# A nanobody against Pontimonas thioredoxin

The surface covered by this binder ran along one helix of Pontimonas thioredoxin, through the loop after it and into the next strand, with the target's N-terminus alongside. Acidic and nonpolar side chains were interspersed along this stretch.

Target sequence: MPVTITLIGKPGCHLCDDARAVIAEVADDALDVEFDEVSLDDNPLWSELYGELIPVVLVNGKELAHWRVDKKELSHAVNTALAEAS

Starting nanobody (VHH): QVQLVESGGGSVQAGGSLRLSCAASGSSISISTAGWYRQAPGKQRELVAAIYRNGRTEYADFVKGRFTISRDNAKNTVYLQMNSLKPEDTAVYYCKAKIRYLDPTGRYYPYWGQGTQVTVSS

Here is the predicted structure of the unmutated complex.
């Protein structure tokens, strides 16, 4: 099963653009890592949960970070999740 | 749109060789990482080999030096050379690739081929 990184954000969000760039560095050059984006505009339940925390970064549905994400921390969480899935 | 098309599968006797190809169709595409998975009946799909944008490769332990993954970026094609084939290698082989195609954000997305059957008889 691939590991999924989820970015929760919204259009026009500069911090979301920064987070997206970090996630892309980890996900785009990894075969078993998928990157999924969710907009609060399309997800009312998630807007209630995450509205003041965006951008939120999840790894396999578990919150790793909000507002900013560190590449080393993301890579570690992803590698840990990949090892557990094997 | 982008399609991954596998070819080169078929039947071979144990000890034989096959070369699988996975061609990405489409204009103005870029491939970041790609790989081969296999799935035997009743088993989970498993990674066989991966090749990364920088040319680094990884292999599953069961490969034990028998297979070689390679790529030709000019042809947008990924290959799996399979030597010293064993009956245990019998499976459907799937190509997976991270491809950037006409995306204004420049993101790569995963694509899967439809699979090609490899059958190794003793």
């Amino acid at each position: 099963m691939p590991v999924t990184i989820t970015l929760i954000g919204k259009p026009g969000c500069h911090l979301c653009d920064d987070a997206r760039a970090v996630i892309a560095e980890v996900a785009d050059d990894a075969l078993d890592v998928e990157f999924d984006e969710v907009s609060l505009d399309d997800n009312p339940l998630w807007s209630e949960l995450y509205g003041e925390l965006i951008p939120v970064v999840l790894v396999n549905g578990k919150e790793l970070a909000h507002w900013r994400v560190d590449k080393k921390e993301l890579s570690h969480a992803v590698n840990t999740a990949l090892a557990e899935a094997s | 749109q982008v399609q991954l098309v596998e070819s080169g599968g078929g039947s071979v006797q144990a000890g034989g060789s096959l070369r699988l190809s996975c061609a990405a169709s489409g204009s103005s595409i870029s491939i970041s990482t790609a790989g081969w998975y296999r799935q035997a009946p009743g088993k989970q799909r498993e990674l066989v080999a991966a090749i990364y944008r920088n040319g680094r490769t990884e292999y599953a332990d069961f490969v034990k030096g028998r297979f070689t993954i390679s790529r030709d970026n000019a042809k947008n094609t990924v290959y799996l050379q399979m030597n010293s084939l064993k009956p245990e290698d019998t499976a459907v082989y799937y190509c997976k690739a991270k491809i950037r195609y006409l995306d204004p954000t420049g993101r790569y997305y995963p694509y899967w081929g439809q699979g090609t059957q490899v059958t190794v008889s003793s």

Residues are numbered sequentially along each chain, not by an antibody scheme. All structures and binding outcomes here were predictions, with no experiment behind them. Each round made one replacement in the binder's parent sequence, meaning the best design up to that point.

## 1. p.Tyr52Val

The first round exchanged an aromatic CDR2 residue for a small, branched one. The starting binder had no reliably modelled position on the target, so Tyr52 had no known partners. When p.Tyr52Val was applied, predicted binding went down. The variant could not be placed either, leaving no structural explanation, and tyrosine stayed.

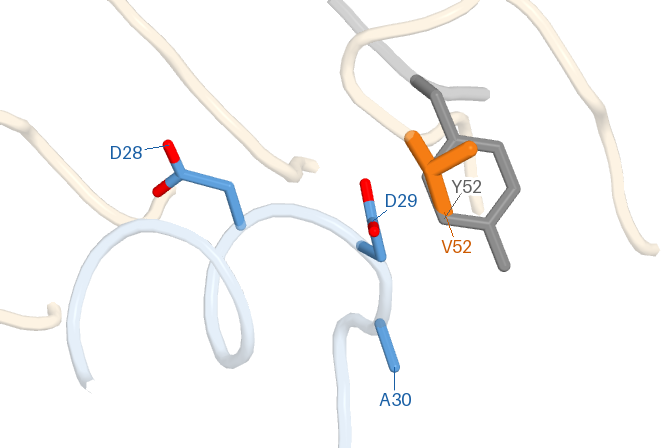
The p.Tyr52Val site near target Asp28, Asp29 and Ala30, with the old side chain gray, the new one orange and target residues blue. Only one of the repeated predictions is pictured each time, with dashes for its possible hydrogen bonds; some don't hold up in repeat predictions, and the text doesn't count them.

## 2. p.Gly106Leu

Gly106, in CDR3, likewise had no assignable contacts. After p.Gly106Leu, the predicted affinity was lower. The binding arrangement remained uncertain, so contacts could not explain the decline. The starting sequence remained the parent.

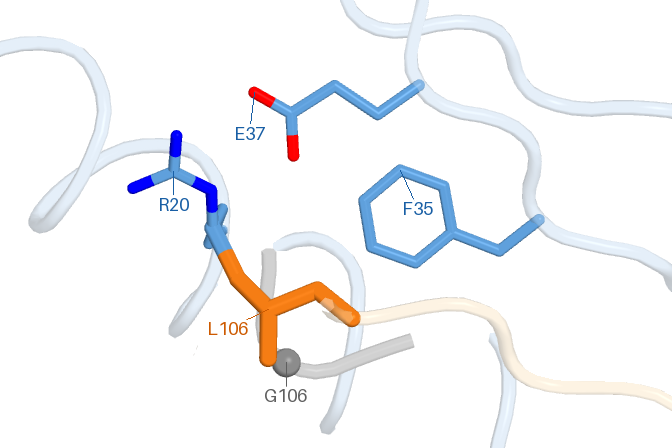
The p.Gly106Leu site near target Arg20, Phe35 and Glu37, with the old binder overlaid on the new pose.

## 3. p.Thr33Val

This CDR1 replacement swapped a hydroxyl for a methyl group, at a threonine whose partners were unknown. Predicted affinity after p.Thr33Val improved, and the variant became the parent sequence.

A defined complex now emerged. Binder Val33 lay against target Asp29, Ala30 and Leu31, and its backbone hydrogen-bonded to Asp29. Threonine and valine are nearly the same shape, so the gain probably came from offering a fully nonpolar side chain to the target's alanine and leucine.

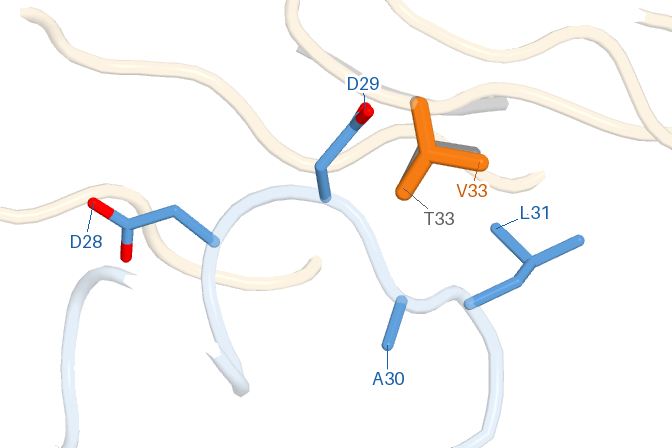
The p.Thr33Val site beside target Asp28, Asp29, Ala30 and Leu31.

## 4. p.Val33Gly

Glycine removed the side chain that rested on target Asp29, Ala30 and Leu31. Modelled binding after p.Val33Gly deteriorated sharply. The binder lost its defined position, and valine was kept. Glycine can still form backbone hydrogen bonds, so the missing packing, perhaps with added loop flexibility, was the likely cause.

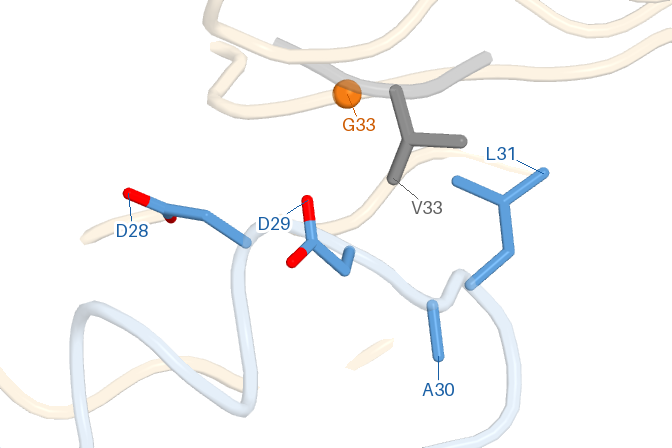
The p.Val33Gly site beside target residues Asp28 to Leu31.

## 5. p.Tyr108Arg

In CDR3, Tyr108 leaned on target Asp28. When p.Tyr108Arg put a positive charge there, predicted binding fell a long way. No dependable complex remained, and the parent was unchanged. Arginine can pair with aspartate, but that possibility apparently did not make up for losing the ring.

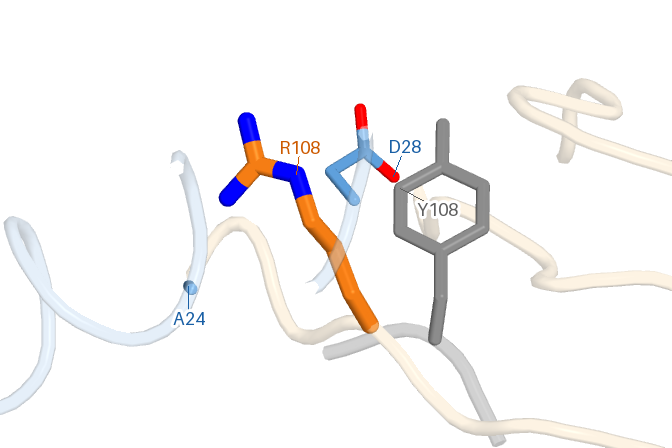
The p.Tyr108Arg site with target Ala24 and Asp28.

## 6. p.Tyr108Leu

The same tyrosine over target Asp28 was next exchanged for a nonpolar, aliphatic residue. After p.Tyr108Leu, the expected affinity was much lower. The variant had no settled placement and was dropped. Hydrophobicity alone seemed insufficient, since leucine lacks tyrosine's flat face, reach and hydroxyl.

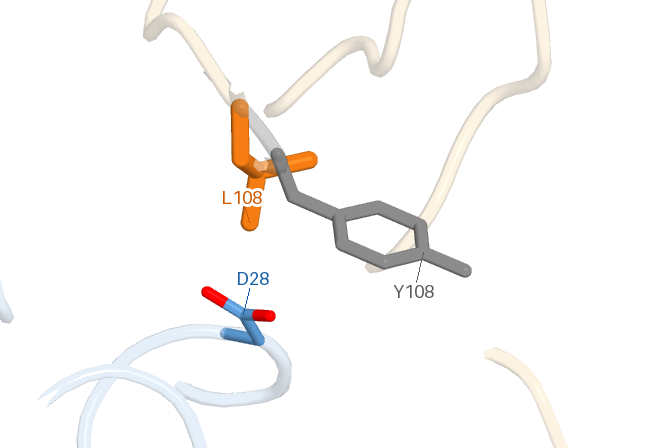
The p.Tyr108Leu site with target Asp28.

## 7. p.Tyr108Asp

Here a short, acidic side chain took the place of the ring touching target Asp28. Computed affinity after p.Tyr108Asp was greatly reduced. Again the binder could not be positioned, and Tyr108 stayed. Repulsion between the aspartates may have added to the cost of removing the ring.

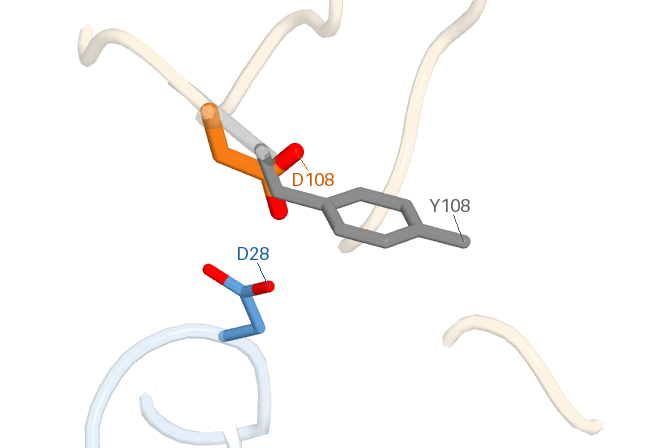
The p.Tyr108Asp site with target Asp28.

## 8. p.Ala34Leu

Binder Ala34, in CDR1, only grazed target Leu31. Predicted binding after p.Ala34Leu deteriorated severely. The complex became uncertain, and alanine was retained. This position usually points into a nanobody's own fold, so leucine may have been too long to fit without disturbing CDR1.

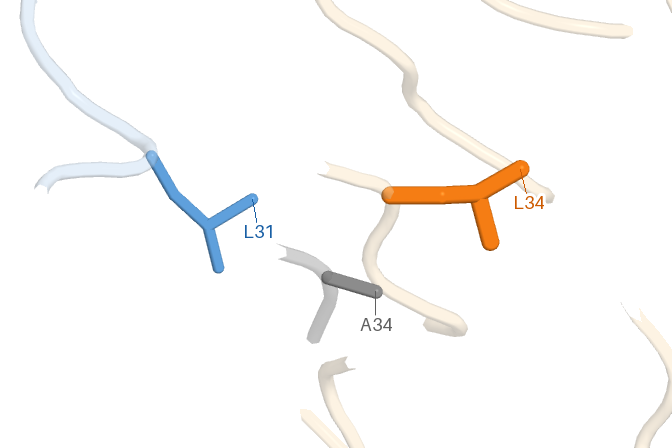
The p.Ala34Leu site near target Leu31.

## 9. p.Val33Asp

This round put a carboxylate where binder Val33 met target Asp29, Ala30 and Leu31. When p.Val33Asp was applied, modelled binding went down steeply. No reliable arrangement survived, so valine stayed. A negative charge was probably ill suited both to nonpolar Leu31 and to the target's nearby aspartates.

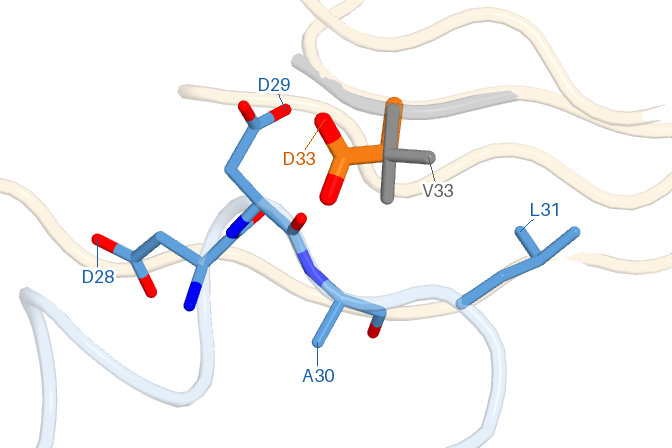
The p.Val33Asp variant overlaid on the parent's pose, beside target residues Asp28 to Leu31.

## 10. p.Pro110Leu

Pro110, late in CDR3, made no consistent contact with the target. After p.Pro110Leu, the predicted affinity was much higher, and this variant became the parent sequence.

Leu110 nestled against target Pro2, Leu31, Asp32 and Glu34, and its backbone hydrogen-bonded to Glu34. The binder also shifted. Its Val33 gave up the packing and hydrogen bond with Asp29 and settled on Asp28, as did its Arg53. Binder Ser32 now hydrogen-bonded to Asp28 itself, in place of that residue's backbone.

Leucine probably helped by covering a nonpolar patch and by supplying the backbone NH that proline lacks. These effects could not be separated from the shift.

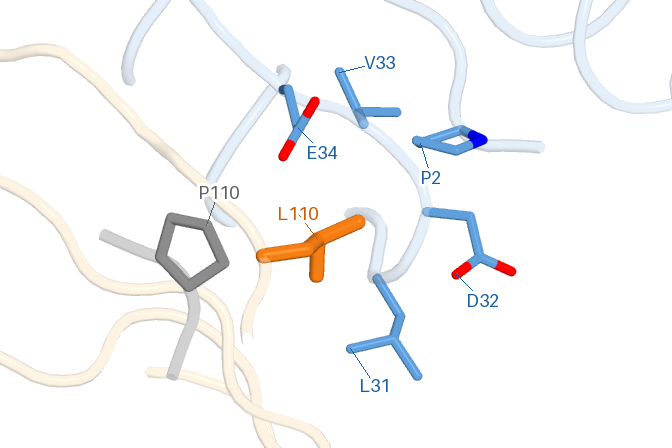
The p.Pro110Leu site among target Pro2, Leu31, Asp32, Val33 and Glu34.

## 11. p.Arg53Asn

Arg53, in CDR2, lay against target Asp28 and formed a salt bridge with it. Predicted affinity after p.Arg53Asn was essentially unchanged, and the parent kept arginine. Asn53 still touched Asp28 but lost the ionic pairing. That bridge therefore seemed to contribute little, as is common when water competes for surface charges.

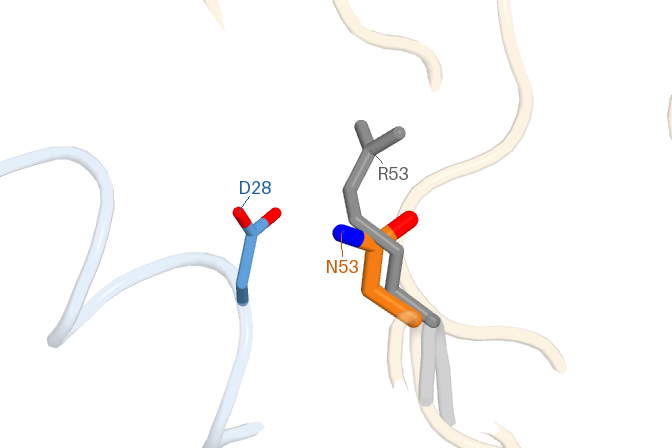
The p.Arg53Asn site with target Asp28.

## 12. p.Gly106Leu

The replacement from round 2 returned in a parent carrying Val33 and Leu110, where Gly106 just brushed target Phe35. Modelled binding after p.Gly106Leu improved, and the leucine was carried forward.

Leu106 packed against target Arg20 and Phe35. Binder Tyr108 gained contact with target Glu34, while binder Thr105 lost contact with Glu37. Leucine suits both an aromatic ring and the hydrocarbon stem of arginine. The contrast with round 2 suggested that it paid off only once other residues held CDR3 near those partners.

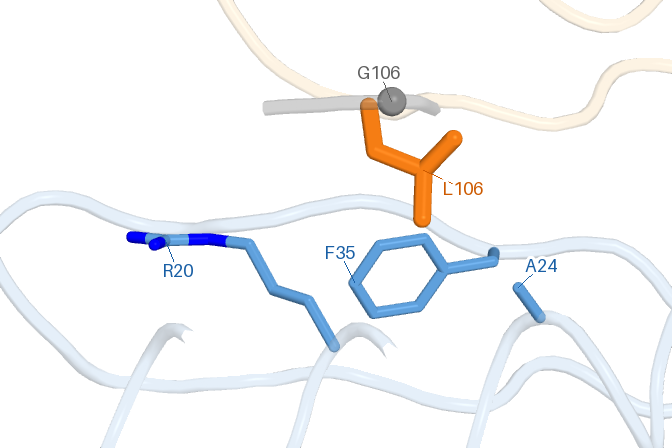
The p.Gly106Leu site beside target Arg20, Ala24 and Phe35.

## 13. p.Tyr108Lys

By now Tyr108 spanned helix and strand, touching target Ala24, Ala27, Asp28, Glu34 and Phe35. It also hydrogen-bonded to Asp28 and paired backbone to backbone with Phe35. When p.Tyr108Lys was applied, predicted binding dropped heavily. The binder no longer docked convincingly, and tyrosine stayed. A thin, flexible lysine presumably could not fill the space the ring had occupied.

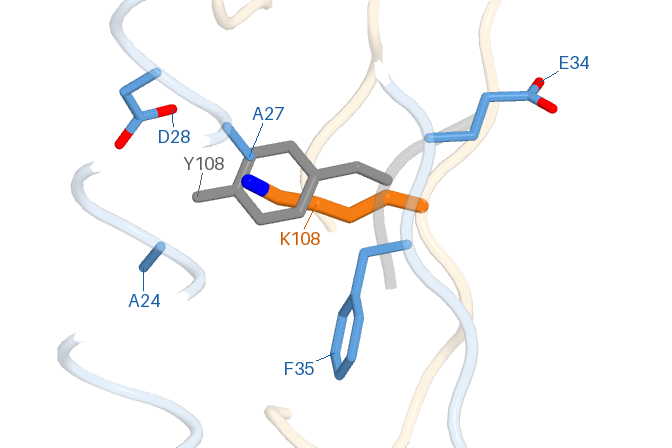
The p.Tyr108Lys variant overlaid on the parent's pose, with target Ala24, Ala27, Asp28, Glu34 and Phe35.

## 14. p.Leu110Pro

This round restored the original proline where Leu110 contacted target Pro2, Leu31, Asp32 and Glu34 and made a backbone hydrogen bond to Glu34. After p.Leu110Pro, the expected affinity was far lower. The defined complex disappeared even with Leu106 present, so Leu110 was retained. This supported the inference that position 110 anchored CDR3.

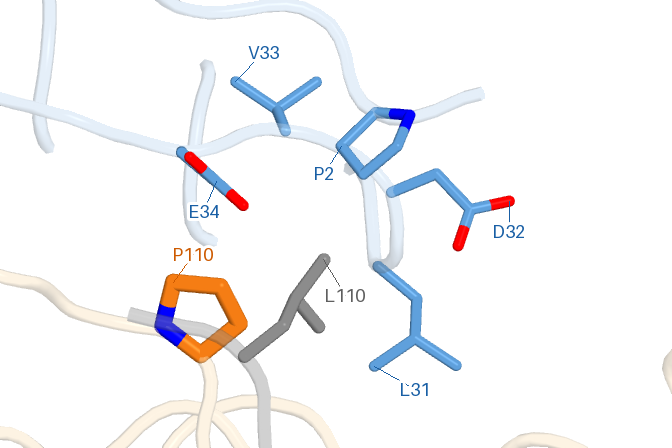
The p.Leu110Pro site among target Pro2, Leu31, Asp32, Val33 and Glu34.

## 15. p.Ala34Val

Binder Ala34 still made only glancing contact with target Leu31. Computed affinity after p.Ala34Val was about the same, and the parent kept alanine.

Valine scarcely reached Leu31 either. Binder Lys98 gained packing on target Val33, while binder Tyr37 and Leu110 lost theirs on Leu31, changes that may have offset each other. The site seemed to tolerate valine better than leucine, although the two were tested in different parents.

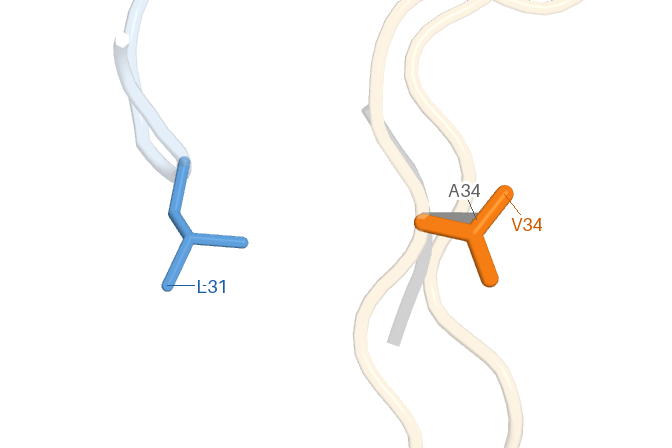
The p.Ala34Val site near target Leu31.

## 16. p.Tyr52Ile

In the current complex, binder Tyr52 rested on target Asp29. Predicted binding after p.Tyr52Ile deteriorated markedly, and the replacement was discarded.

Ile52 still touched Asp29. Binder Val33 gained contact with target Ala30, and Leu106 lost contact with Arg20. These modest changes did not explain so large a decline. Together with round 1, the result hinted that a beta-branched side chain was a poor substitute for this ring.

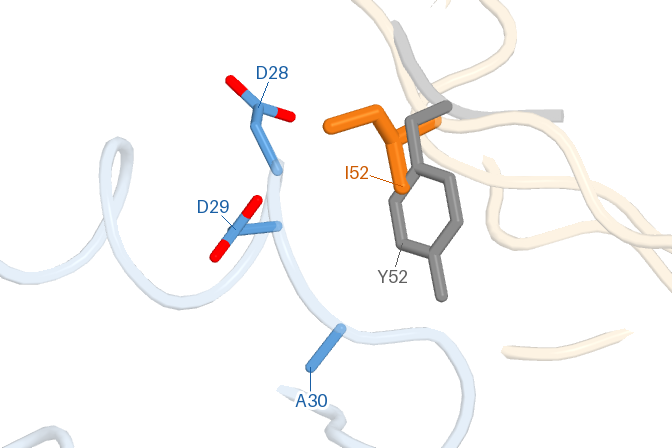
The p.Tyr52Ile site near target Asp28, Asp29 and Ala30.

## 17. p.Tyr108Arg

Arginine was tried again, now with Tyr108 stretching from target Ala24, Ala27 and Asp28 to Glu34 and Phe35. When p.Tyr108Arg was applied, modelled binding went down drastically. The binder could not be placed with confidence, and the parent stood. The improved interface apparently still depended on tyrosine's shape and hydroxyl, despite the acidic partners available to arginine.

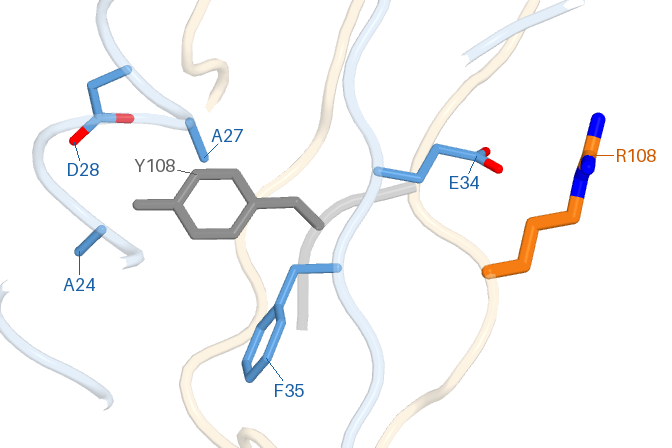
The p.Tyr108Arg variant overlaid on the parent's pose, with target Ala24, Ala27, Asp28, Glu34 and Phe35.

## 18. p.Val33Arg

Binder Val33 sat against target Asp28 and Leu31. After p.Val33Arg, the predicted affinity was much lower, and valine was kept.

Arg33 touched Leu31 and hydrogen-bonded to the backbone of target Asp29. However, binder Arg56 lost its salt bridge with Asp29, and Leu110 lost contact with Leu31. The long, charged side chain probably displaced neighbouring interactions at a site better suited to a compact, nonpolar one.

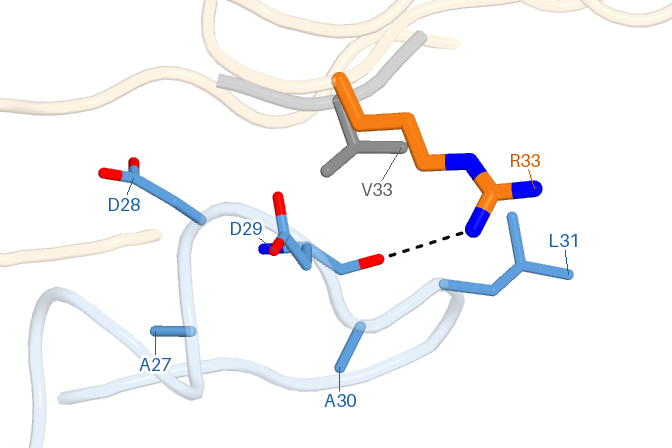
The p.Val33Arg site beside target residues Ala27 to Leu31.

## The resulting design

The best design was the one from round 12, p.Thr33Val + p.Gly106Leu + p.Pro110Leu. It had a confidently modelled interface and was predicted to bind far better than the starting nanobody.

Final sequence: QVQLVESGGGSVQAGGSLRLSCAASGSSISISVAGWYRQAPGKQRELVAAIYRNGRTEYADFVKGRFTISRDNAKNTVYLQMNSLKPEDTAVYYCKAKIRYLDPTLRYYLYWGQGTQVTVSS

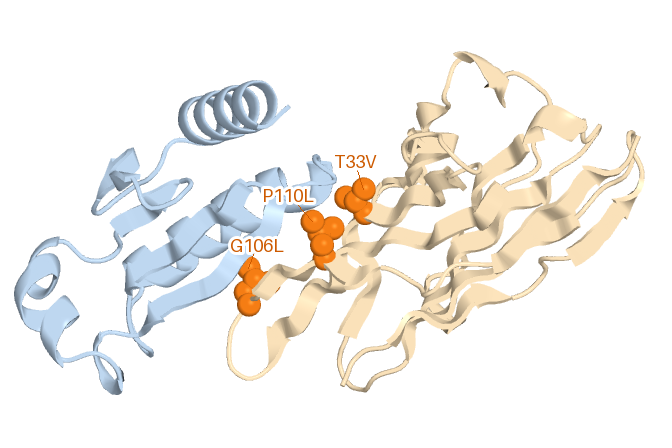
The whole final complex, with the target pale blue, the binder pale orange and the side chains that differ from the start as orange spheres.

## What this target wanted from a binder

The predictions favored nonpolar and aromatic packing on this acidic surface, mostly from CDR3. Binder position 108 needed tyrosine, which bridged helix and strand and hydrogen-bonded to target Asp28. Position 110 favored leucine against target Pro2 and Leu31, with a backbone able to bond to Glu34. With the binder seated, leucine at 106 added packing on target Arg20 and Phe35. Outside CDR3, the preferences were for compact, nonpolar valine at binder position 33, tyrosine at 52, and alanine or valine at 34.

Polar contacts surrounded these residues. Binder Ser32 hydrogen-bonded to target Asp28, Tyr109 to Asp36, and Lys98 to the backbone of Ala27, Ala30, Leu31 and Val33. Binder Arg53, Arg56 and Lys96 formed salt bridges with Asp28, Asp29 and Asp32, respectively. Of these binder residues only Arg53 was varied, and its charge appeared dispensable.

The predictions argued against charged residues or leucine at binder position 108, glycine or charge at 33, proline at 110, leucine at 34, and beta-branched residues at 52. Above all, they did not favor trading a well-fitted side chain for a positive charge simply because acidic residues lay nearby.